Client: A tryptophan sits among charged side chains at one side of this site on a bacterial ferredoxin. What does a binder have to work with there?

Consultant: That ring can accept close contact and donate a hydrogen bond. Elsewhere the site offers aromatic side chains on strands, and leucines and isoleucines on a helix and loops. All structures and outcomes here are computed, so each verdict is a model's estimate of the interface, with nothing measured.

Client: The target sequence is: MNDTLNPKDTPVDTTTLPVIAANLGIGKLVRHIFLCADATKPKCAGKEASNEVWEHLKKRLAGSGLMAGDQCTFRTKANCLRVCEHGPIAVVYPDGIWYHSVTKEVVDRIVDEHLAGGKPVAEYVFAVNPLNRNGE

The starting design, a 68-residue minibinder, is: SSDDELDAAFKATFEAAKNSKDPDIRIIYEYFKDAFAGIPKDDDDYEDAKRGFVANYIMILKRKAAAQ

Computed backbone of the complex, before any changes:
């Protein structure tokens, strides 16, 4: 059942890792958004345009209060999410919710409605593939 | 320092994730591996990705532990 938590599968001391995470302000992650931006193979959207959306996402999250506390949300610039049409593309984990056409305006709705409010922005969702709920 | 703690936690968790058979850890590892390939190491986004990886690794472990 719980095989991936076996100490032999990870050399990290799992009793101290939560303390370290708390000291670093990362212990209460609830969601992570990946945005495909500034791709090394810019076949779908211009690098500059997608990077502007990425910078906007960072700014919105920094100002939202979502990067701290009990609803900690992080973001990472993805290089290639393997979907090269209707970009920019984003995915939110653990929900596994994939968004297309992620403009600055769509970012605002994702932050407000999904990341803060718990309700995916349905008109821009094109796939759902959540991480597993454990032990059940 | 907090930078040293992050670097140590990242190196340990990333190496453990590289060899993990857990499908959720595999997914997260591959996304971050791809992200690191696209971000210059001296970019603040790179350091944020290290934090993001450690945070996701812990989140997955907590979700698995809650299933006991």
């Amino acid at each position: 059942m719980n095989d991936t938590l076996n100490p032999k599968d990870t050399p990290v001391d799992t009793t101290t890792l939560p303390v370290i995470a708390a000291n670093l302000g990362i212990g209460k992650l609830v969601r992570h958004i990946f945005l495909c931006a500034d791709a090394t193979k810019p076949k779908c959207a211009g690098k500059e345009a997608s990077n502007e959306v990425w910078e906007h996402l960072k700014k919105r999250l920094a100002g939202s209060g979502l990067m701290a506390g009990d609803q900690c949300t992080f973001r990472t610039k993805a290089n290639c999410l393997r979907v090269c049409e209707h970009g920019p593309i984003a995915v939110v984990y653990p929900d596994g919710i994939w968004y297309h056409s992620v403009t600055k305006e769509v970012v605002d709705r994702i932050v407000d409605e999904h990341l803060a409010g718990g309700k995916p922005v349905a008109e821009y969702v094109f796939a759902v593939n959540p991480l597993n709920r454990n032990g059940e | 320092s907090s930078d040293d703690e992050l670097d140590a936690a990242f190196k340990a968790t990333f190496e453990a994730a590289k060899n993990s058979k857990d499908p959720d850890i595999r997914i997260i590892y591959e996304y971050f591996k791809d992200a690191f390939a696209g971000i210059p190491k001296d970019d603040d986004d790179y350091e944020d990705a290290k934090r993001g990886f450690v945070a996701n690794y812990i989140m997955i472990l907590k979700r698995k532990a809650a299933a006991q």

How do they meet?

Consultant: The binder uses three helices. The first lies against target Leu17 and Leu24, and the second covers Phe34 and Tyr93. The third runs from the tryptophan, Trp54, past His32 to Pro94. Each step mutates the binder and is compared with the reference, the best design so far.

Client: What does Ser2Leu do, at the start of the first helix?

Consultant: It is predicted to weaken binding. Serine only grazes target Leu24, whereas leucine rests against Asn23 and Leu24. However, binder Ile58 loses target Ala21, so the added contact may come at a cost elsewhere. The starting design remains the reference.

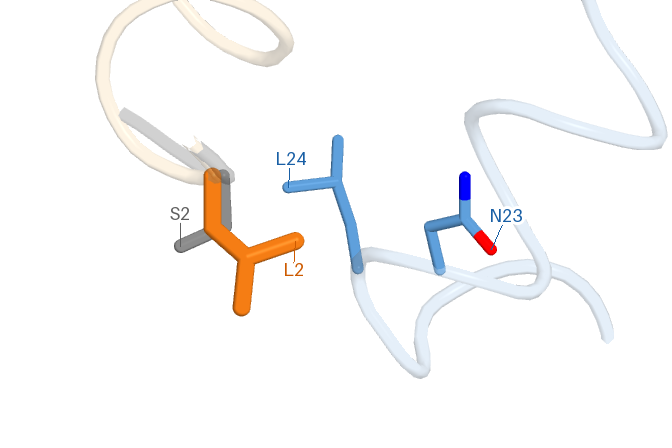
Ser2Leu beside target Asn23 and Leu24, with the old side chain gray, the new one orange and target residues blue. These views use one predicted model apiece and draw its polar contacts as dashes; a bond that most other predictions lack is treated as absent in the text.

Client: What about Ala9Gly with Ala67Ser?

Consultant: The pair comes out far behind in the prediction, with no reliable placement on the target. Ala9 originally brushes target Leu17 and Ile20, and Ala67 touches Asn134. Glycine removes a methyl group and tends to loosen helices, which could contribute, but the two effects cannot be separated.

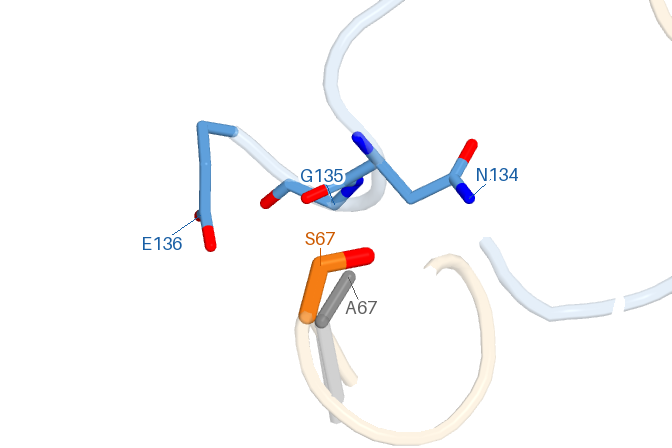
Ala67Ser, overlaid on the reference pose, near target Asn134, Gly135 and Glu136.

Client: And Tyr31Ile, in the second helix?

Consultant: This is predicted to strengthen binding greatly, and it becomes the reference. Tyrosine contacts target Phe34, Leu81, Tyr93 and Trp98, hydrogen bonding to Tyr93. Isoleucine keeps only Phe34 and Tyr93. Meanwhile, binder Asp34 trades a hydrogen bond to the Cys80 backbone for a salt bridge with Arg82, and binder Ala55 reaches Phe74. A more compact hydrophobic side chain may let the helix settle better.

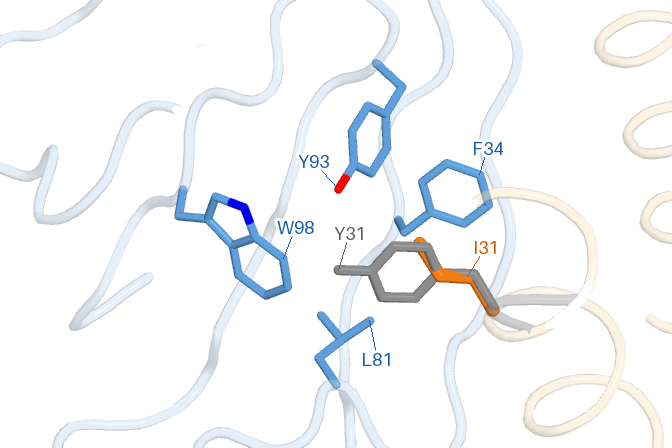
Tyr31Ile among target Phe34, Leu81, Tyr93 and Trp98.

Client: How does Gly52Ala fare in the third helix?

Consultant: It falls far behind in the prediction. Glycine skims target His32 and Phe74, and alanine adds only a faint touch on Thr76. Alanine usually suits helices, so my inference is that this close approach leaves little room for even a methyl group.

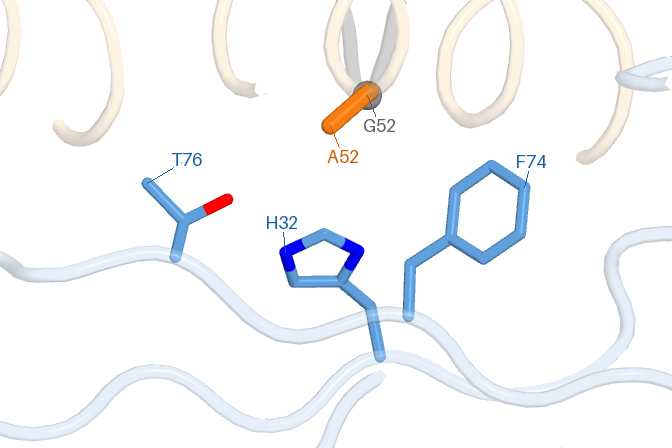
Gly52Ala beside target His32, Phe74 and Thr76.

Client: What happens with Ala35Asp and Asp48Trp together?

Consultant: They are predicted to weaken binding severely, and the pose becomes uncertain. In the reference, Ala35 lies lightly against the target stretch from Thr76 to Asn79, while Asp48 forms a salt bridge with Arg75. Crowding a charge into the first spot or removing the second spot's charge pair could each be costly.

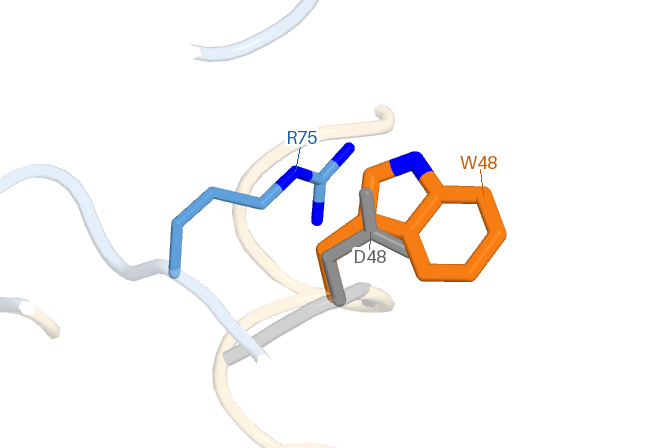
Asp48Trp, overlaid on the reference pose, near target Arg75.

Client: And Ile27Leu with Asp48Glu?

Consultant: The prediction puts them far behind. Glutamate preserves the bridge to target Arg75, while leucine keeps Tyr93 but loses Leu131. Binder Arg51 gains a hydrogen bond to the Leu24 backbone but leaves Ile26, and binder Ile28 leaves Tyr93. Shape and reach seem to matter even when the chemistry is conserved.

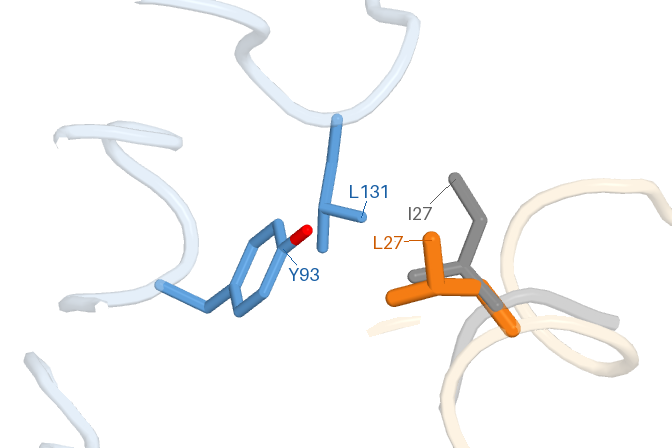
Ile27Leu with target Tyr93 and Leu131.

Client: What comes of Ala9Leu with Asn56Val?

Consultant: They come out ahead in the prediction and join Ile31 in the reference. Leucine turns a glancing touch on target Leu17 and Ile20 into solid contact. Valine stays against Leu29 and His32, giving up asparagine's hydrogen bond to His32. Binder Ile28 also gains Phe34 and Ile31 gains Leu81, although Ile27 loses Leu131 and Ala55 loses Phe74. Better hydrophobic fit is a plausible reason, but neither mutation can be credited alone.

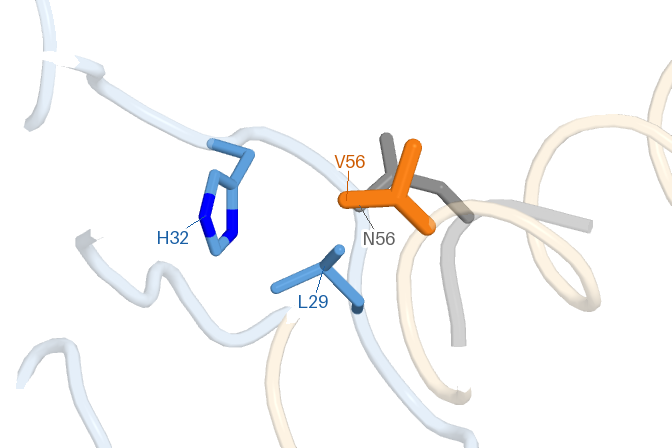
Asn56Val against target Leu29 and His32.

Client: How about Ala12Tyr, in the first helix?

Consultant: Predicted binding is about the same, so the reference stands. Alanine has no lasting contact here, whereas tyrosine reaches target Leu5, Val12 and Leu17. Binder Leu6 loses Leu24 and Leu9 loses Ile20, so the gains and losses may cancel.

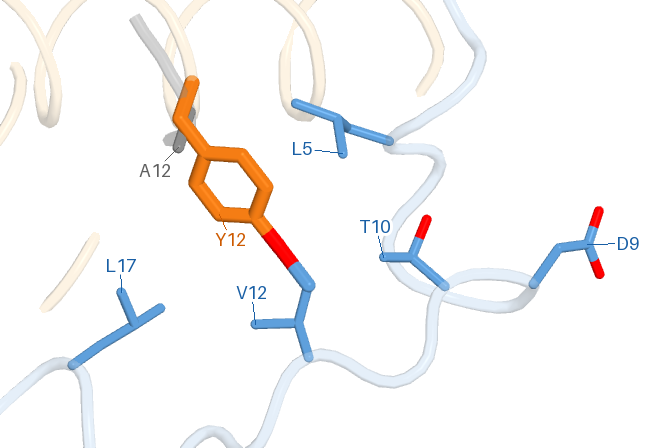
Ala12Tyr near target Leu5, Val12 and Leu17.

Client: What of Thr13Met plus Asp45Glu?

Consultant: This pair is predicted to weaken binding. Methionine touches target Leu17, as threonine does. Glutamate retains the hydrogen bond to Trp54 and the salt bridge with Lys58, adds contact with Lys77, and still sits near the negative Glu55. Binder Lys62 loses its hydrogen bond to the Gly27 backbone, but the local contacts do not explain the decline.

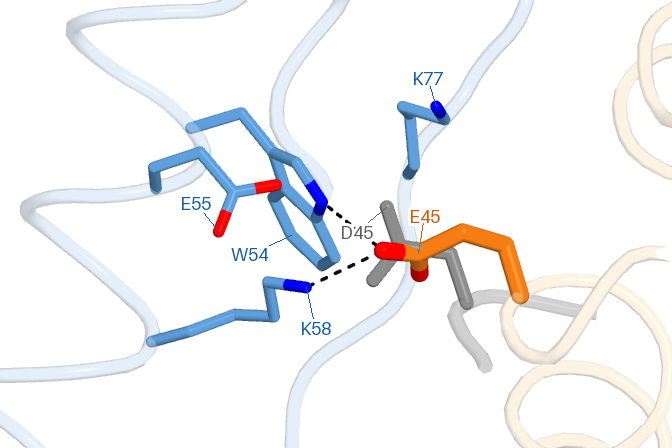
Asp45Glu among target Trp54, Glu55, Lys58 and Lys77.

Client: And Thr13Arg with Arg63Leu?

Consultant: That variant comes out behind in the prediction. Position 13 still touches target Leu17, and leucine at 63 keeps Pro94 while adding Asn132. Binder Ile27 loses Tyr93. That loss, or a charge beside the hydrophobic Leu17, might be responsible.

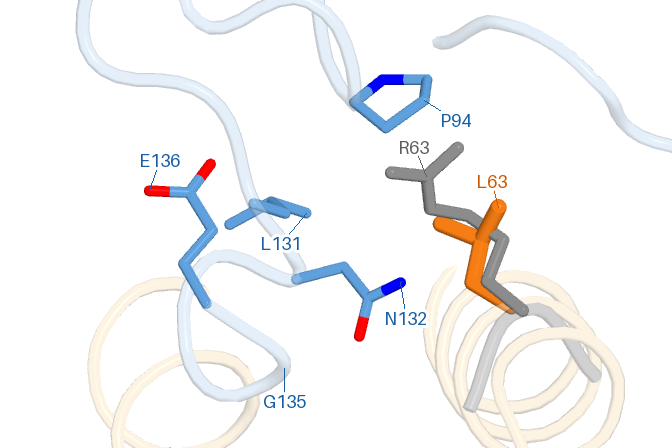
Arg63Leu near target Pro94, Leu131 and Asn132.

Client: Where do Gly38Asp and Tyr57Phe land?

Consultant: Far behind in the prediction. Glycine lightly meets target Thr40 and Asn79. Aspartate contacts Asn79 and forms a salt bridge with Lys41, but also approaches the target's own Asp38. Binder Asp34 loses its backbone hydrogen bond to Asn79. Phenylalanine only brushes Leu17, where tyrosine has no stable contact. Repulsion and crowding near the loop may outweigh the new bridge.

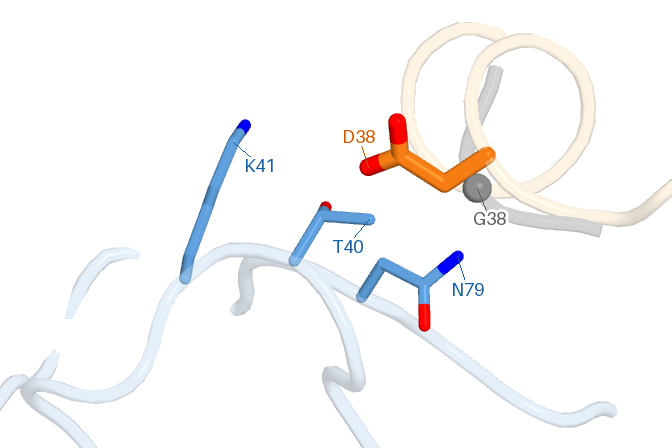
Gly38Asp near target Thr40, Lys41 and Asn79.

Client: What does Val56Glu do on its own?

Consultant: It is predicted to weaken binding sharply. Glutamate keeps valine's contacts with target Leu29 and His32 and restores a hydrogen bond to His32, while binder Met59 loses Pro94 and Asp48 loses Phe74. Partly burying a longer, charged side chain probably costs more than the hydrogen bond returns.

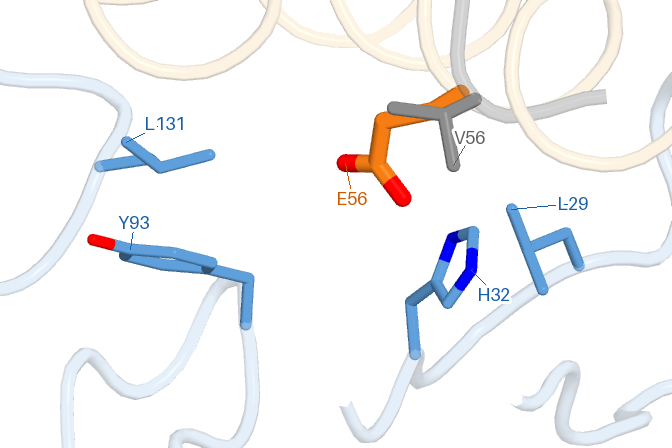
Val56Glu with target Leu29, His32, Tyr93 and Leu131.

Client: And Leu6Phe?

Consultant: It comes out level in the prediction and is not kept. Leucine rests on target Leu24, whereas phenylalanine meets Ile26, and binder Leu9 and Ile58 both pick up Ala21. This hydrophobic patch appears to accept either shape.

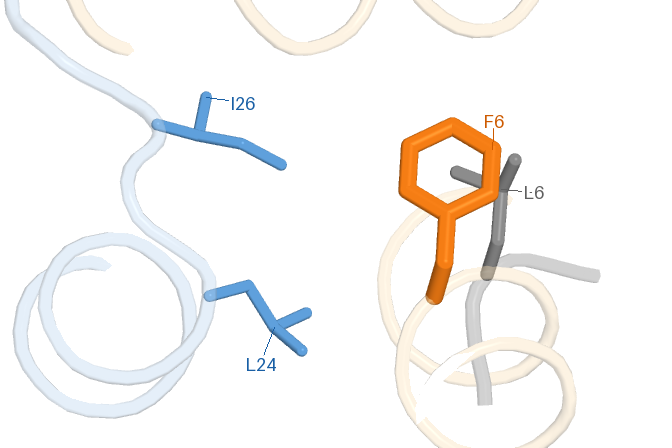
Leu6Phe beside target Leu24 and Ile26.

Client: How do Ile28Phe and Lys62Ser perform?

Consultant: They are predicted to weaken binding by a wide margin. Ile28 sits against target Phe34 and Tyr93, and Lys62 hydrogen bonds to the Gly27 backbone, but neither replacement holds a lasting contact. The binder shifts, and its Asp24 lets go of Leu131 and Asn132. The ring may be too bulky, or the serine too short.

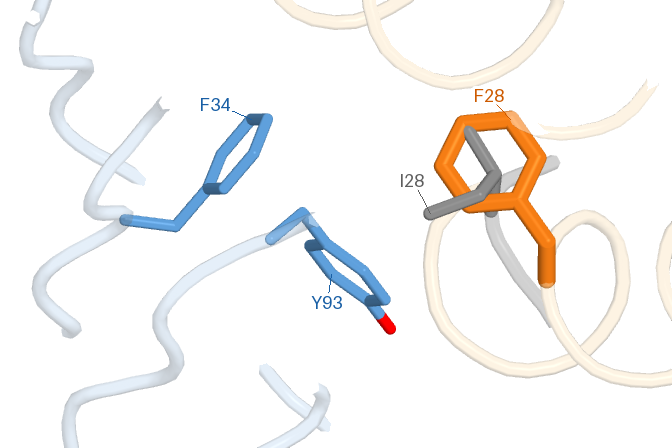
Ile28Phe with target Phe34 and Tyr93.

Client: What about Asp24Ser, in the second helix?

Consultant: The prediction is essentially unchanged, so the reference stays. Serine keeps the contact with target Leu131 and the hydrogen bond to the Asn132 backbone, though it nestles less closely against that residue. Binder Arg63 gains Arg133. The negative charge appears dispensable here.

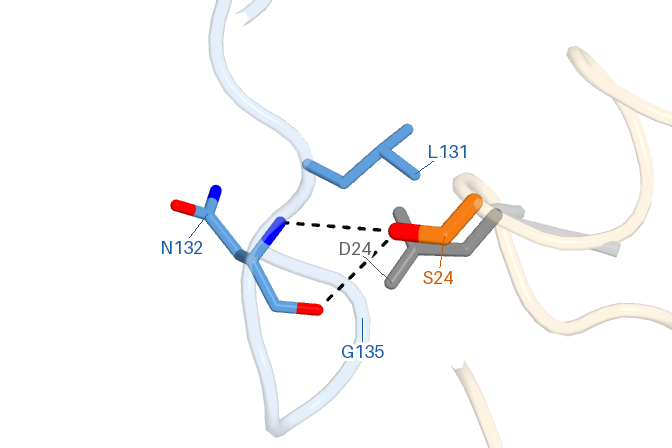
Asp24Ser near target Leu131, Asn132 and Gly135.

Client: And Ile27Leu combined with Asp45Asn?

Consultant: They trail far behind in the prediction, with no dependable pose. In the reference, Ile27 contacts target Tyr93, while Asp45 engages Trp54 and Lys58. Neutral asparagine cannot form that salt bridge. Still, Ile27Leu also appears in the earlier large decline with Asp48Glu, so the missing charge cannot be singled out.

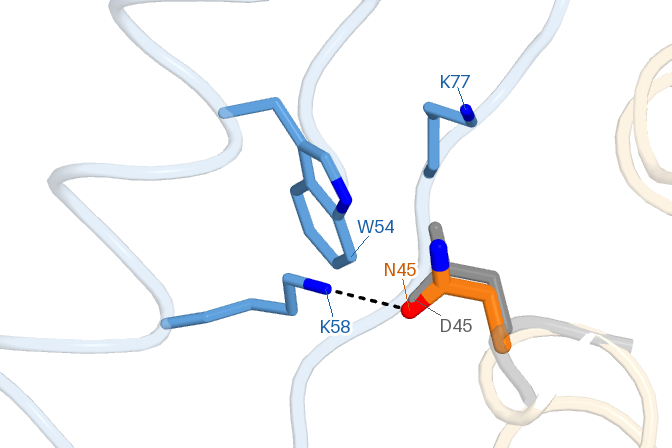
Asp45Asn, overlaid on the reference pose, near target Trp54, Lys58 and Lys77.

Client: What is the result of Glu30Arg with Phe32Met?

Consultant: They are predicted to weaken binding heavily. Glutamate only grazes target Arg82, whereas arginine presses against it, bringing positive charges together. Methionine keeps phenylalanine's contacts with Phe34 and Thr76, but binder Ile27 loses Tyr93. Repulsion is a reasonable suspect, as is exchanging a rigid ring for a flexible chain.

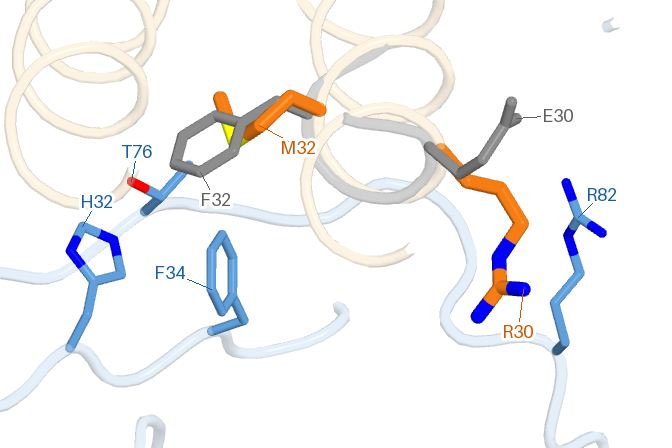
Phe32Met and Glu30Arg with target His32, Phe34, Thr76 and Arg82.

Client: How about Ile31Ser and Tyr57Lys?

Consultant: In the prediction they come out far behind. Serine keeps target Phe34 but loses Leu81, and neither residue at 57 makes a stable target contact. Binder Ile28 also loses Phe34, and Asp34 loses its backbone hydrogen bond to Asn79. Together with the tyrosine comparison, this suggests position 31 suits a medium-sized hydrophobic residue, although Lys57 may contribute.

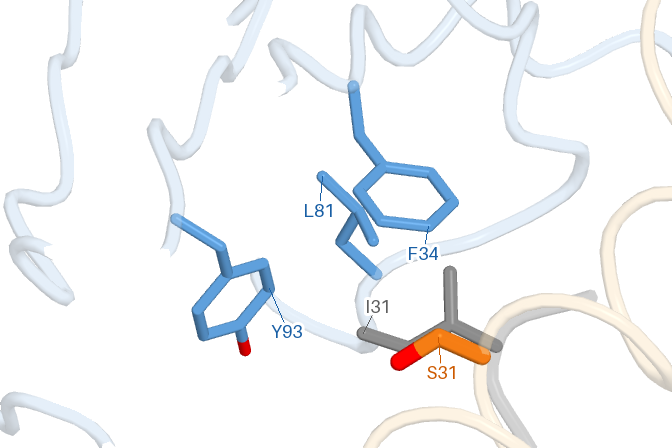
Ile31Ser near target Phe34, Leu81 and Tyr93.

Client: Which design is best overall?

Consultant: The one carrying Ala9Leu, Tyr31Ile and Asn56Val. It comes out far ahead of the start in the prediction, with a confidently modelled interface.

Its sequence is: SSDDELDALFKATFEAAKNSKDPDIRIIYEIFKDAFAGIPKDDDDYEDAKRGFVAVYIMILKRKAAAQ

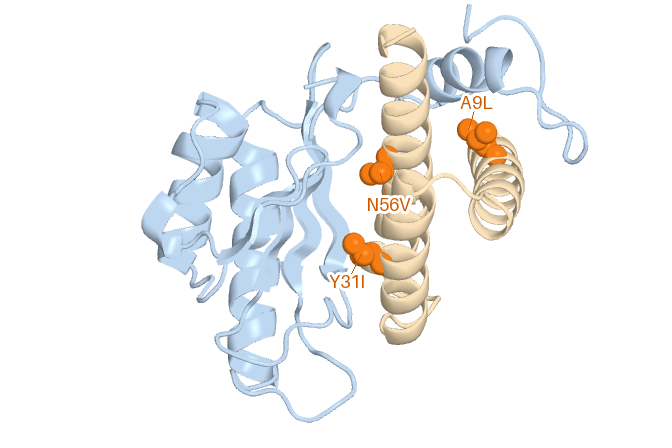
The whole final complex, with the target pale blue, the binder pale orange and the side chains that differ from the start as orange spheres.

Client: So what does this target want from a binder?

Consultant: The predictions favor closely fitted hydrophobic side chains. Binder Ile27, Ile28, Ile31 and Phe32 cover the patch around target Phe34, Leu81 and Tyr93, with isoleucine over tyrosine at 31 the clearest single gain. Binder Val56 and Met59 meet target Leu29, and Leu9 meets Leu17 and Ile20, though the evidence for Leu9 and Val56 is shared. Position 52 appears to need glycine.

Around that core, the favored design pairs binder Asp34 with target Arg82, Asp48 with Arg75, and Asp45 with Trp54 and Lys58, while binder Lys62 bonds to the Gly27 backbone. Binder positions 6, 12 and 24 tolerate the alternatives tried.

The predictions argue against glutamate at 56, leucine at 2 and, less certainly, leucine at 27 or like charges facing target Arg82 and Asp38. They also caution against adding a contact or hydrogen bond at the expense of the surrounding fit.